Mutating a nanobody against thioredoxin

The target is thioredoxin from Mammaliicoccus: MKIIDSFDKLNEKIDAHAFTLIYVSSENCSVCKADHPIVQKMTEDYQIPAYEIVADQVPEAVGQLNLFTSPVVLLYYNQKEVHRQARIIDFDELQYRIEQITNL

The starting nanobody, numbered sequentially along its chain: QWQLVESGGGLVQAGGSLRLSCTASGFTTPIYPMGWYRQTAGNEREWVALITRRGTALYADSVKGRFTISRDNAKNTVYLQMNSLKPEDTAVYYCTAIAWDTSIGEPAVYWGQGTPVTVSS

The predicted pose of the binder on its target:
Amino acid sequence: MKIIDSFDKLNEKIDAHAFTLIYVSSENCSVCKADHPIVQKMTEDYQIPAYEIVADQVPEAVGQLNLFTSPVVLLYYNQKEVHRQARIIDFDELQYRIEQITNL
Amino acid sequence: QWQLVESGGGLVQAGGSLRLSCTASGFTTPIYPMGWYRQTAGNEREWVALITRRGTALYADSVKGRFTISRDNAKNTVYLQMNSLKPEDTAVYYCTAIAWDTSIGEPAVYWGQGTPVTVSS
């Protein structure tokens, strides 16, 4: 996943696509490291544009999107947040939501 | 006290097969995904496969089509069937689980002790 280093660039990516996944990690997060390859593989399998924010490095995104824990997975559809999970990612629920949205 | 116990590692010739197993016990909170990582000396642990609570399997590209992960939820046990093994599959294989850790009030990744796999050419 491409790392985005500003809130403005994040919004550009959300605006550029009908459907986007945002993965929010933090420095020194072992669960974030463990979940990262799994999120990446899932987005590749579904061909979803996916981007990563390291929350420690993008404080404006933290405040604007309420990203006070990690990991966080966000799904955006038509520039609106339609799904969010935090701390423990349920990949069954994530898969279900991705499939639901891709069949719209 | 939680445990993740791997078994099934060993020495096998290229093109051979091994079946790894991992049994989770002593967890007081639900285990979300379980999976496998592997590590060669001097390198970081590499993700291999994951299976969700519902049984959805995900694989790293390097093993897809050769490895199959499965689980028995009643026993909290996962299996990794490794077929068509290559010398580059040689590593220590670690079982993983993600669950809430009540002692720290946060989610954590739990690791087994590892089971060595050697694939000779």

All structures and binding outcomes here are computed by a model, not measured.

What happens if the binder's CDR2 takes R53→E and L58→V, where R53 grazes target D92 and L58 brushes target I38, M42 and D45? Predicted affinity falls, so the starting design remains the parent, the best design so far. E53 still grazes D92, and V58 rests against target K41. Placing one acid beside another may be the cost.

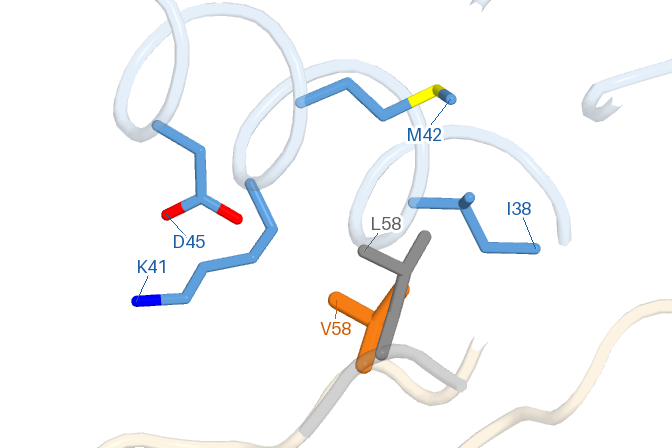
L58→V near target I38, K41, M42 and D45, with the old side chain gray, the new one orange and target residues blue. The close-ups each come from a single predicted structure, whose polar contacts are dashed; the description keeps to bonds found in a majority of the models.

What if L58→K comes with W100→F, replacing a CDR3 tryptophan that lies against target R87 and I88? This step scores below the parent. K58 only skims target M42, D45 and Q95, and the smaller F100 hardly reaches R87 and I88. Either mutation could be responsible.

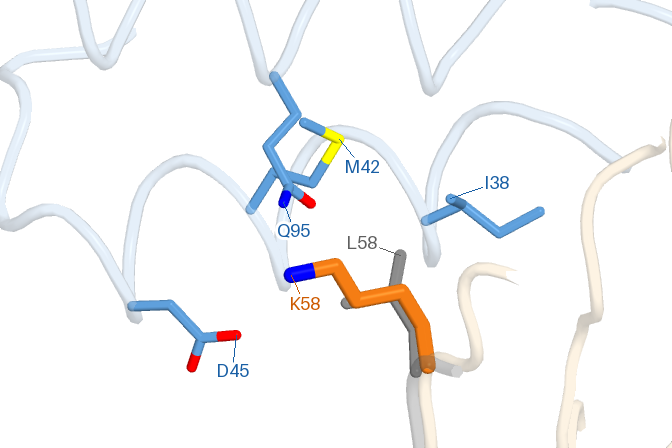
L58→K near target I38, M42, D45 and Q95.

How do I98→T and T102→L fare in CDR3, where I98 lightly touches target V31, A34 and D35 and T102 has no lasting contact? Predicted binding is essentially unchanged, and the parent stays. T98 settles against target I88 and framework Y37 against target A34, perhaps making up for the lost isoleucine. L102 remains off the interface.

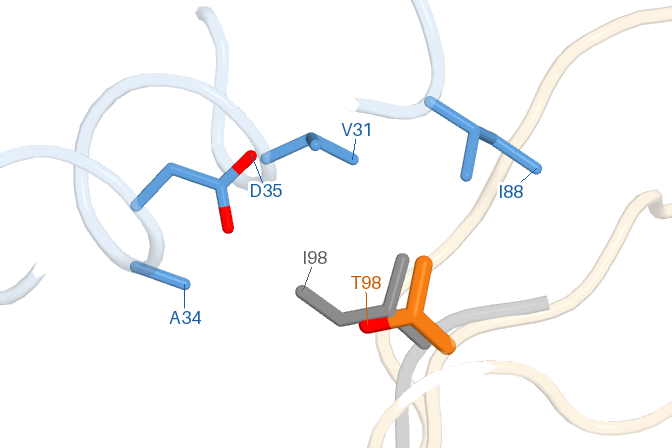
I98→T near target V31, A34, D35 and I88.

Binder T52, in CDR2, sits against target D92 and hydrogen-bonds to it, while E106, in CDR3, grazes target R87. What do T52→R and E106→D do? Predicted affinity is far lower, and the binder cannot be placed reliably. Arginine complements an acid in charge, but is probably too long for the space threonine fills.

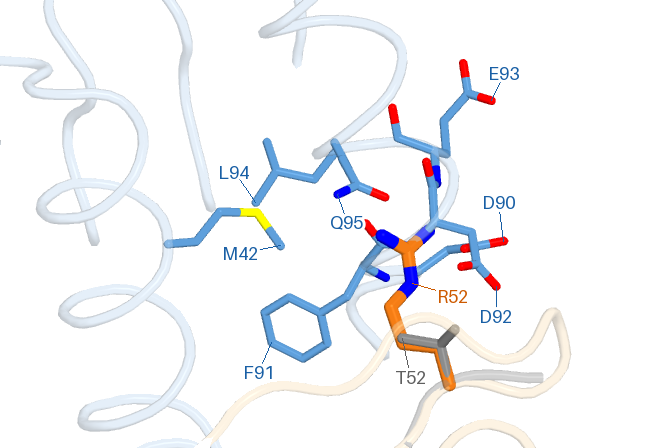
T52→R laid onto the parent's pose, near target M42, D90, F91, D92, E93, L94 and Q95.

And if T52→R is paired with R54→L, at a CDR2 residue that leans on target D92 and hydrogen-bonds to it through the backbone? Predicted binding is again greatly reduced, with no dependable structure. The shared T52→R is the natural suspect, though it is not tested alone.

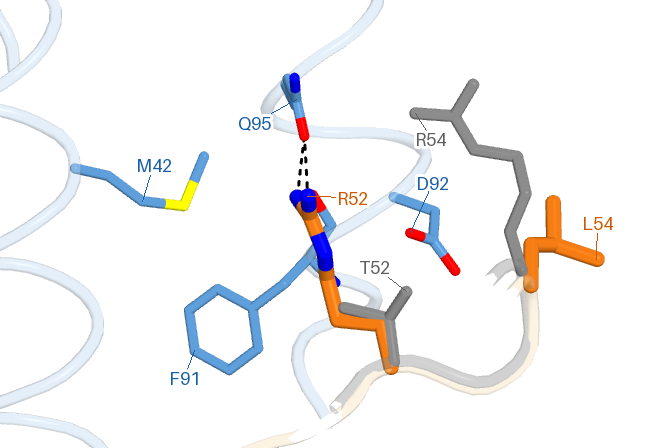
T52→R and R54→L near target M42, F91, D92 and Q95.

What comes of A99→G and W100→Y in CDR3, where A99 brushes target I88 and W100 covers target R87 and I88? Predicted affinity rises, and this design becomes the parent. Both new residues touch the same partners only lightly, while P33 in CDR1 now meets target F91. Smaller residues may let the binder settle differently. Since Y100 makes as little contact as F100 did, loose packing here need not be costly.

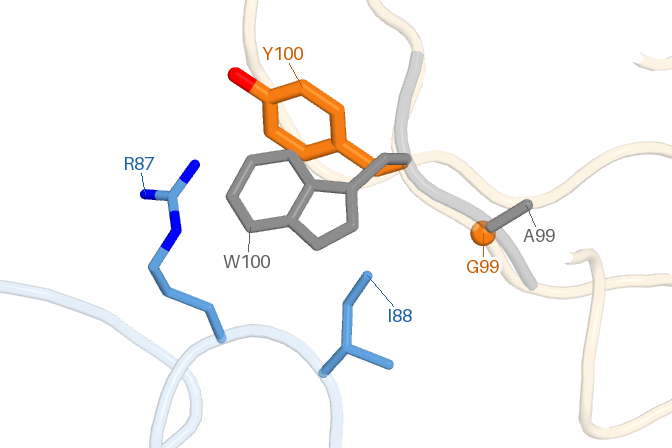
W100→Y and A99→G near target R87 and I88.

Binder Y59, in CDR2, skims target K41, and I98 still lies loosely by target V31, A34 and D35. What follows from Y59→E and I98→R? The pair is predicted to be harmless but no gain, and is not kept. R98 forms a salt bridge with D35, rests on A34 and hydrogen-bonds to its backbone, while E59 merely skims K41. These contacts do not explain the flat result.

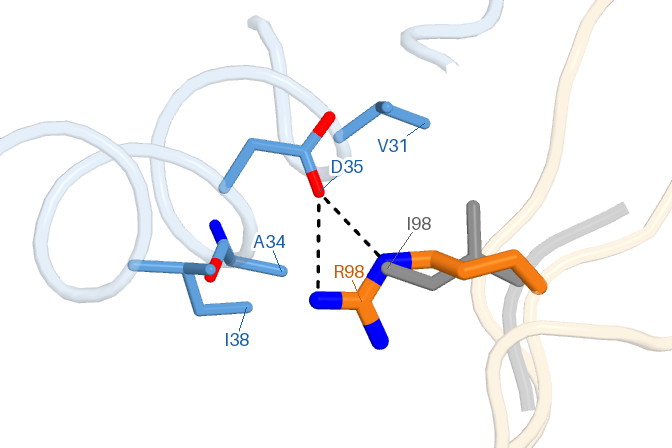
I98→R near target V31, A34, D35 and I38.

What about G99→D and V109→F, with G99 close to target I88 and V109, also in CDR3, nestled against target V31 and A34? The step scores far below the parent and yields no trustworthy pose. A charge beside the hydrophobic I88, or a large ring crowding the target helix, could account for it.

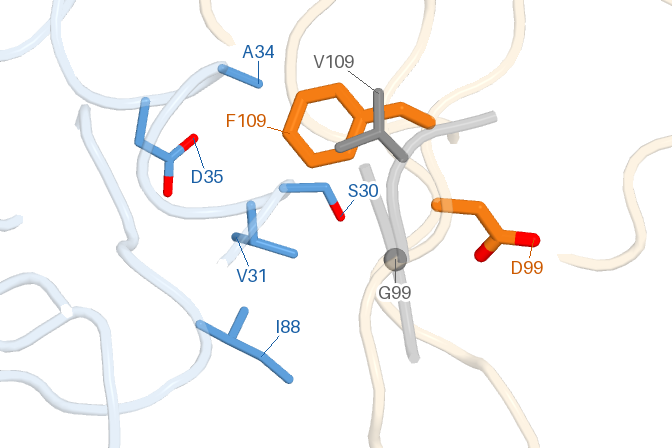
V109→F and G99→D near target S30, V31, A34, D35 and I88.

How does the binder respond to R53→E, beside target D92, together with P107→Y, at a CDR3 proline resting on target R87 and I88? Predicted binding is reduced. E53 leaves the target, Y107 keeps only I88, and binder G105 loses its backbone hydrogen bond to R87. Binder R54 gains salt bridges with target D90 and D92, and I98 meets target V31, but apparently these do not compensate. Proline may hold the loop in shape against R87.

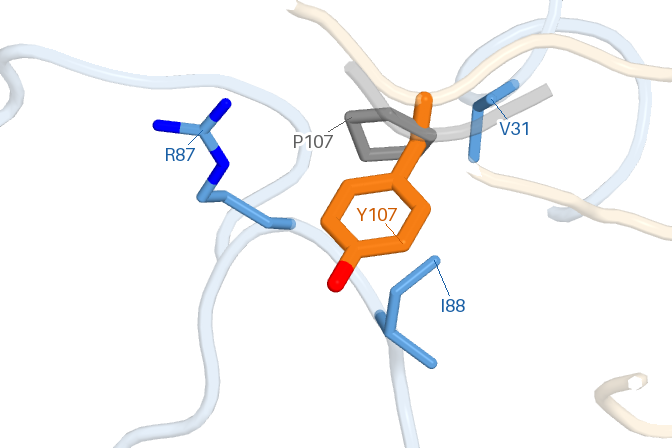
P107→Y near target V31, R87 and I88.

What is the effect of R54→K, against target D92, and I98→L, near target V31, A34 and D35? Together they are predicted to be harmful. K54 keeps arginine's contacts, while L98 retains only a light touch on D35. Such small differences leave the cause unclear.

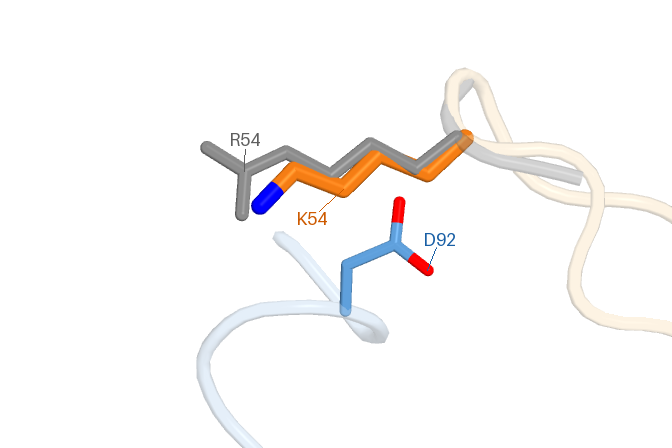
R54→K beside target D92.

What if I98→R, by the same target helix, comes with A108→V, at a CDR3 residue that grazes target V31? Predicted binding is improved, and both mutations enter the parent. R98 forms a salt bridge with target D35, and V108 still only grazes V31. Binder L50 gains contact with target F91, while V109 lets go of target A34. The salt bridge may contribute, but it brought no gain alongside Y59→E, so arginine cannot take sole credit.

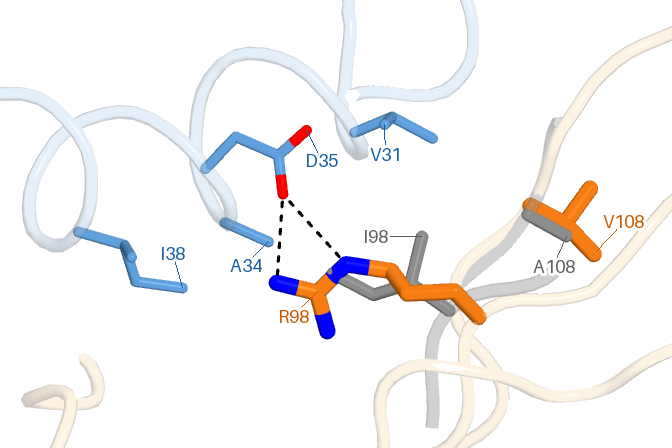
I98→R and A108→V near target V31, A34, D35 and I38.

Where do T52→K and P107→F lead, replacing the threonine bonded to target D92 and the proline on target R87 and I88? Predicted affinity falls sharply, and the binder's placement is uncertain. Both positions probably have little room for a larger side chain.

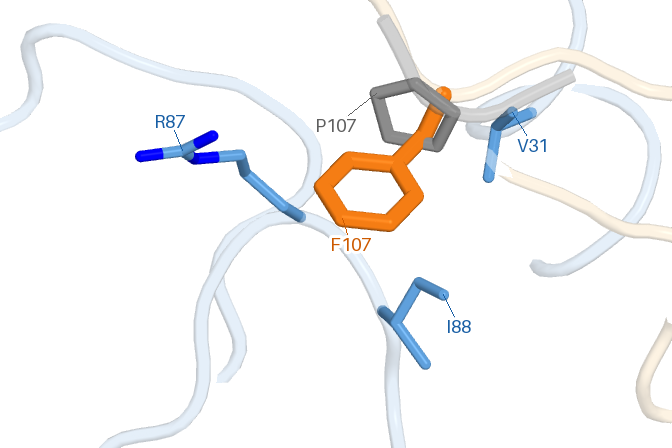
P107→F near target V31, R87 and I88.

Neither A57 in CDR2 nor I104 in CDR3 touches the target steadily. How do A57→K and I104→S fare? They are predicted to be helpful and are carried forward. Neither new residue makes steady contact, but framework E44 gains a salt bridge with target K33, and binder R98 and Y100 press against target I88 and R87, respectively. The effect seems indirect, perhaps through loop shape.

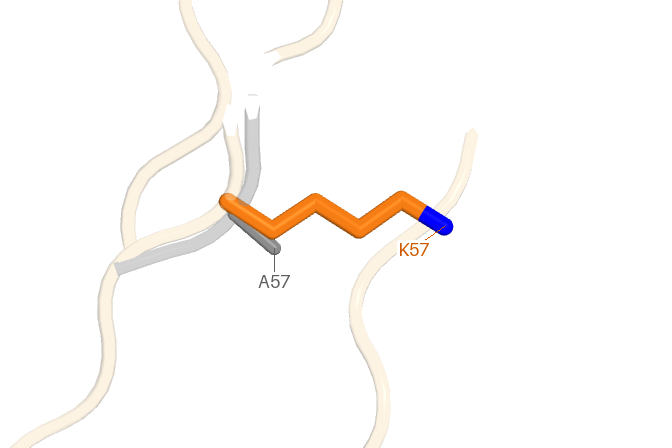
A57→K, with no target residue close enough to be drawn.

What do R54→S and V109→Q bring, given that R54 lies on target D92 and V109 on target V31? Predicted affinity is much lower. S54 keeps the backbone hydrogen bond to D92 and adds one from its side chain, but loses the packing. Q109 shifts to target A34, and binder R98 reaches V31. Binder Y37 no longer packs against A34, and binder E44 and L50 part from target K33 and F91. Losing bulk at 54 or hydrophobic character at 109 may shift the whole binder.

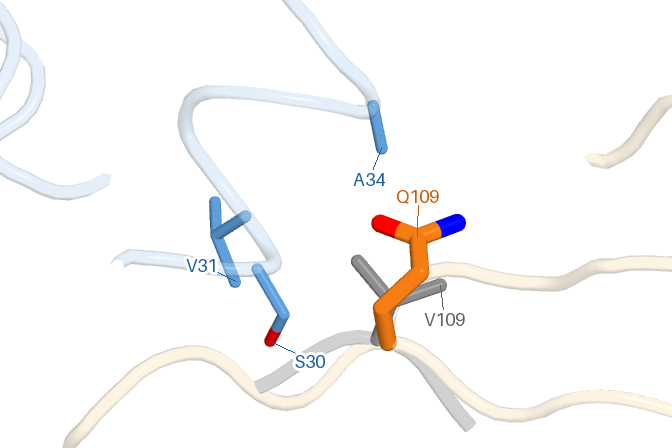
V109→Q near target S30, V31 and A34.

How about T52→Y, facing target D92, with P107→W, facing target R87 and I88? This step is predicted to be very harmful, and no reliable complex emerges. Crowding at these compact residues is again the likely cause.

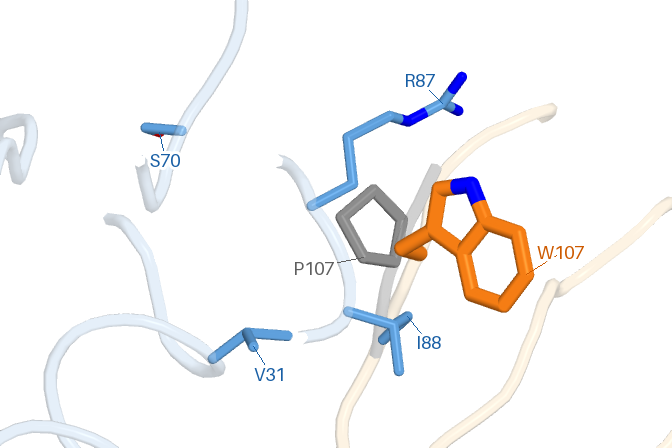
P107→W near target V31, S70, R87 and I88.

What results from R53→K and Y59→E, at residues that brush target D92 and K41, respectively? The design scores about level with the parent, which stays. Both light contacts persist, suggesting that these edge positions contribute little directly. Unlike glutamate, lysine at 53 preserves the positive charge near the target's acids.

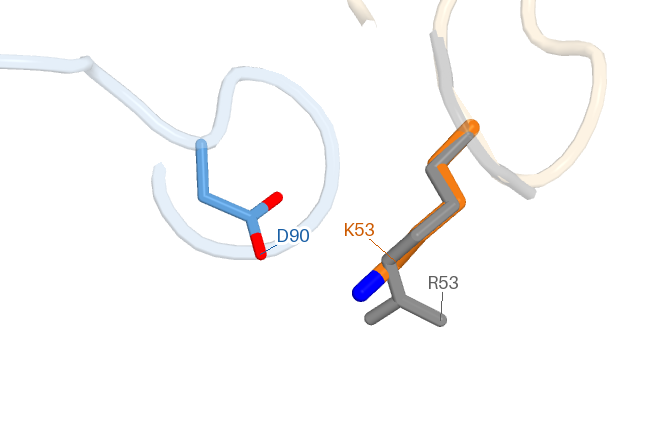
R53→K near target D90.

Binder P33 rests on target F91, while R98 pairs with target D35 and touches target I88. What happens with P33→R and R98→T? Predicted binding is about unchanged, and the parent is retained. T98 keeps I88 but loses D35. R33 takes over that salt bridge, stays against F91 and hydrogen-bonds to the backbone of target I89. It appears that either loop can supply D35 with a partner.

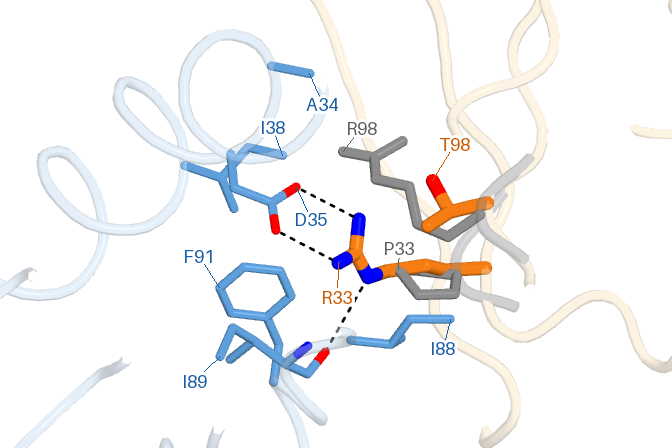
P33→R and R98→T near target A34, D35, I38, I88, I89 and F91.

The best design carries A57→K, I98→R, A99→G, W100→Y, I104→S and A108→V. Its predicted affinity is far higher than the starting design's, and its interface is modelled with confidence.

Its sequence: QWQLVESGGGLVQAGGSLRLSCTASGFTTPIYPMGWYRQTAGNEREWVALITRRGTKLYADSVKGRFTISRDNAKNTVYLQMNSLKPEDTAVYYCTARGYDTSSGEPVVYWGQGTPVTVSS

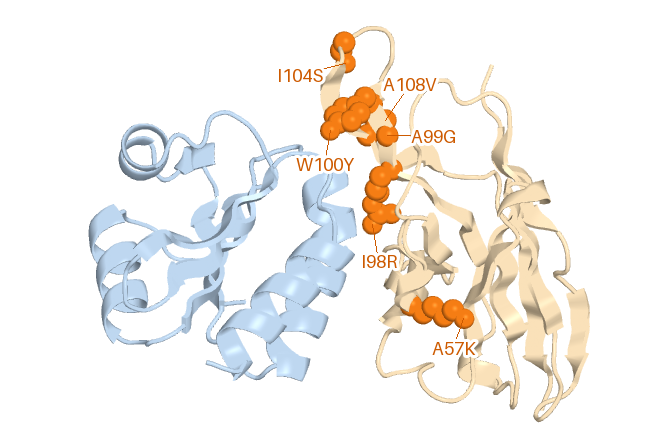
The final complex, with the target pale blue, the binder pale orange and the side chains that differ from the start as orange spheres.

Against this target, the predictions favor a CDR2 that surrounds target D92 with hydrogen bonds from the small hydroxyl side chains of T52 and T56 and the backbone of R54. In CDR3 they favor P107 and an aromatic Y100 against target R87 and I88, with the G105 backbone and acidic E106 also holding R87. Hydrophobic contact comes from binder W47 and L50 at target I38, P33 and L50 at target F91, and V109 at target V31, while binder Y37 hydrogen-bonds to the backbone of target A34. Opposite charges complete the interface: a binder arginine for target D35, and framework E44 and D61 for target K33 and K41.

The predictions disfavor long or bulky residues at binder position 52, aromatic rings at 107, acids at 53 and 99, phenylalanine or glutamine at 109, and replacing R54. Because every mutation came with a partner, these warnings are inferences, best supported at 52 and 107, where several different replacements point the same way.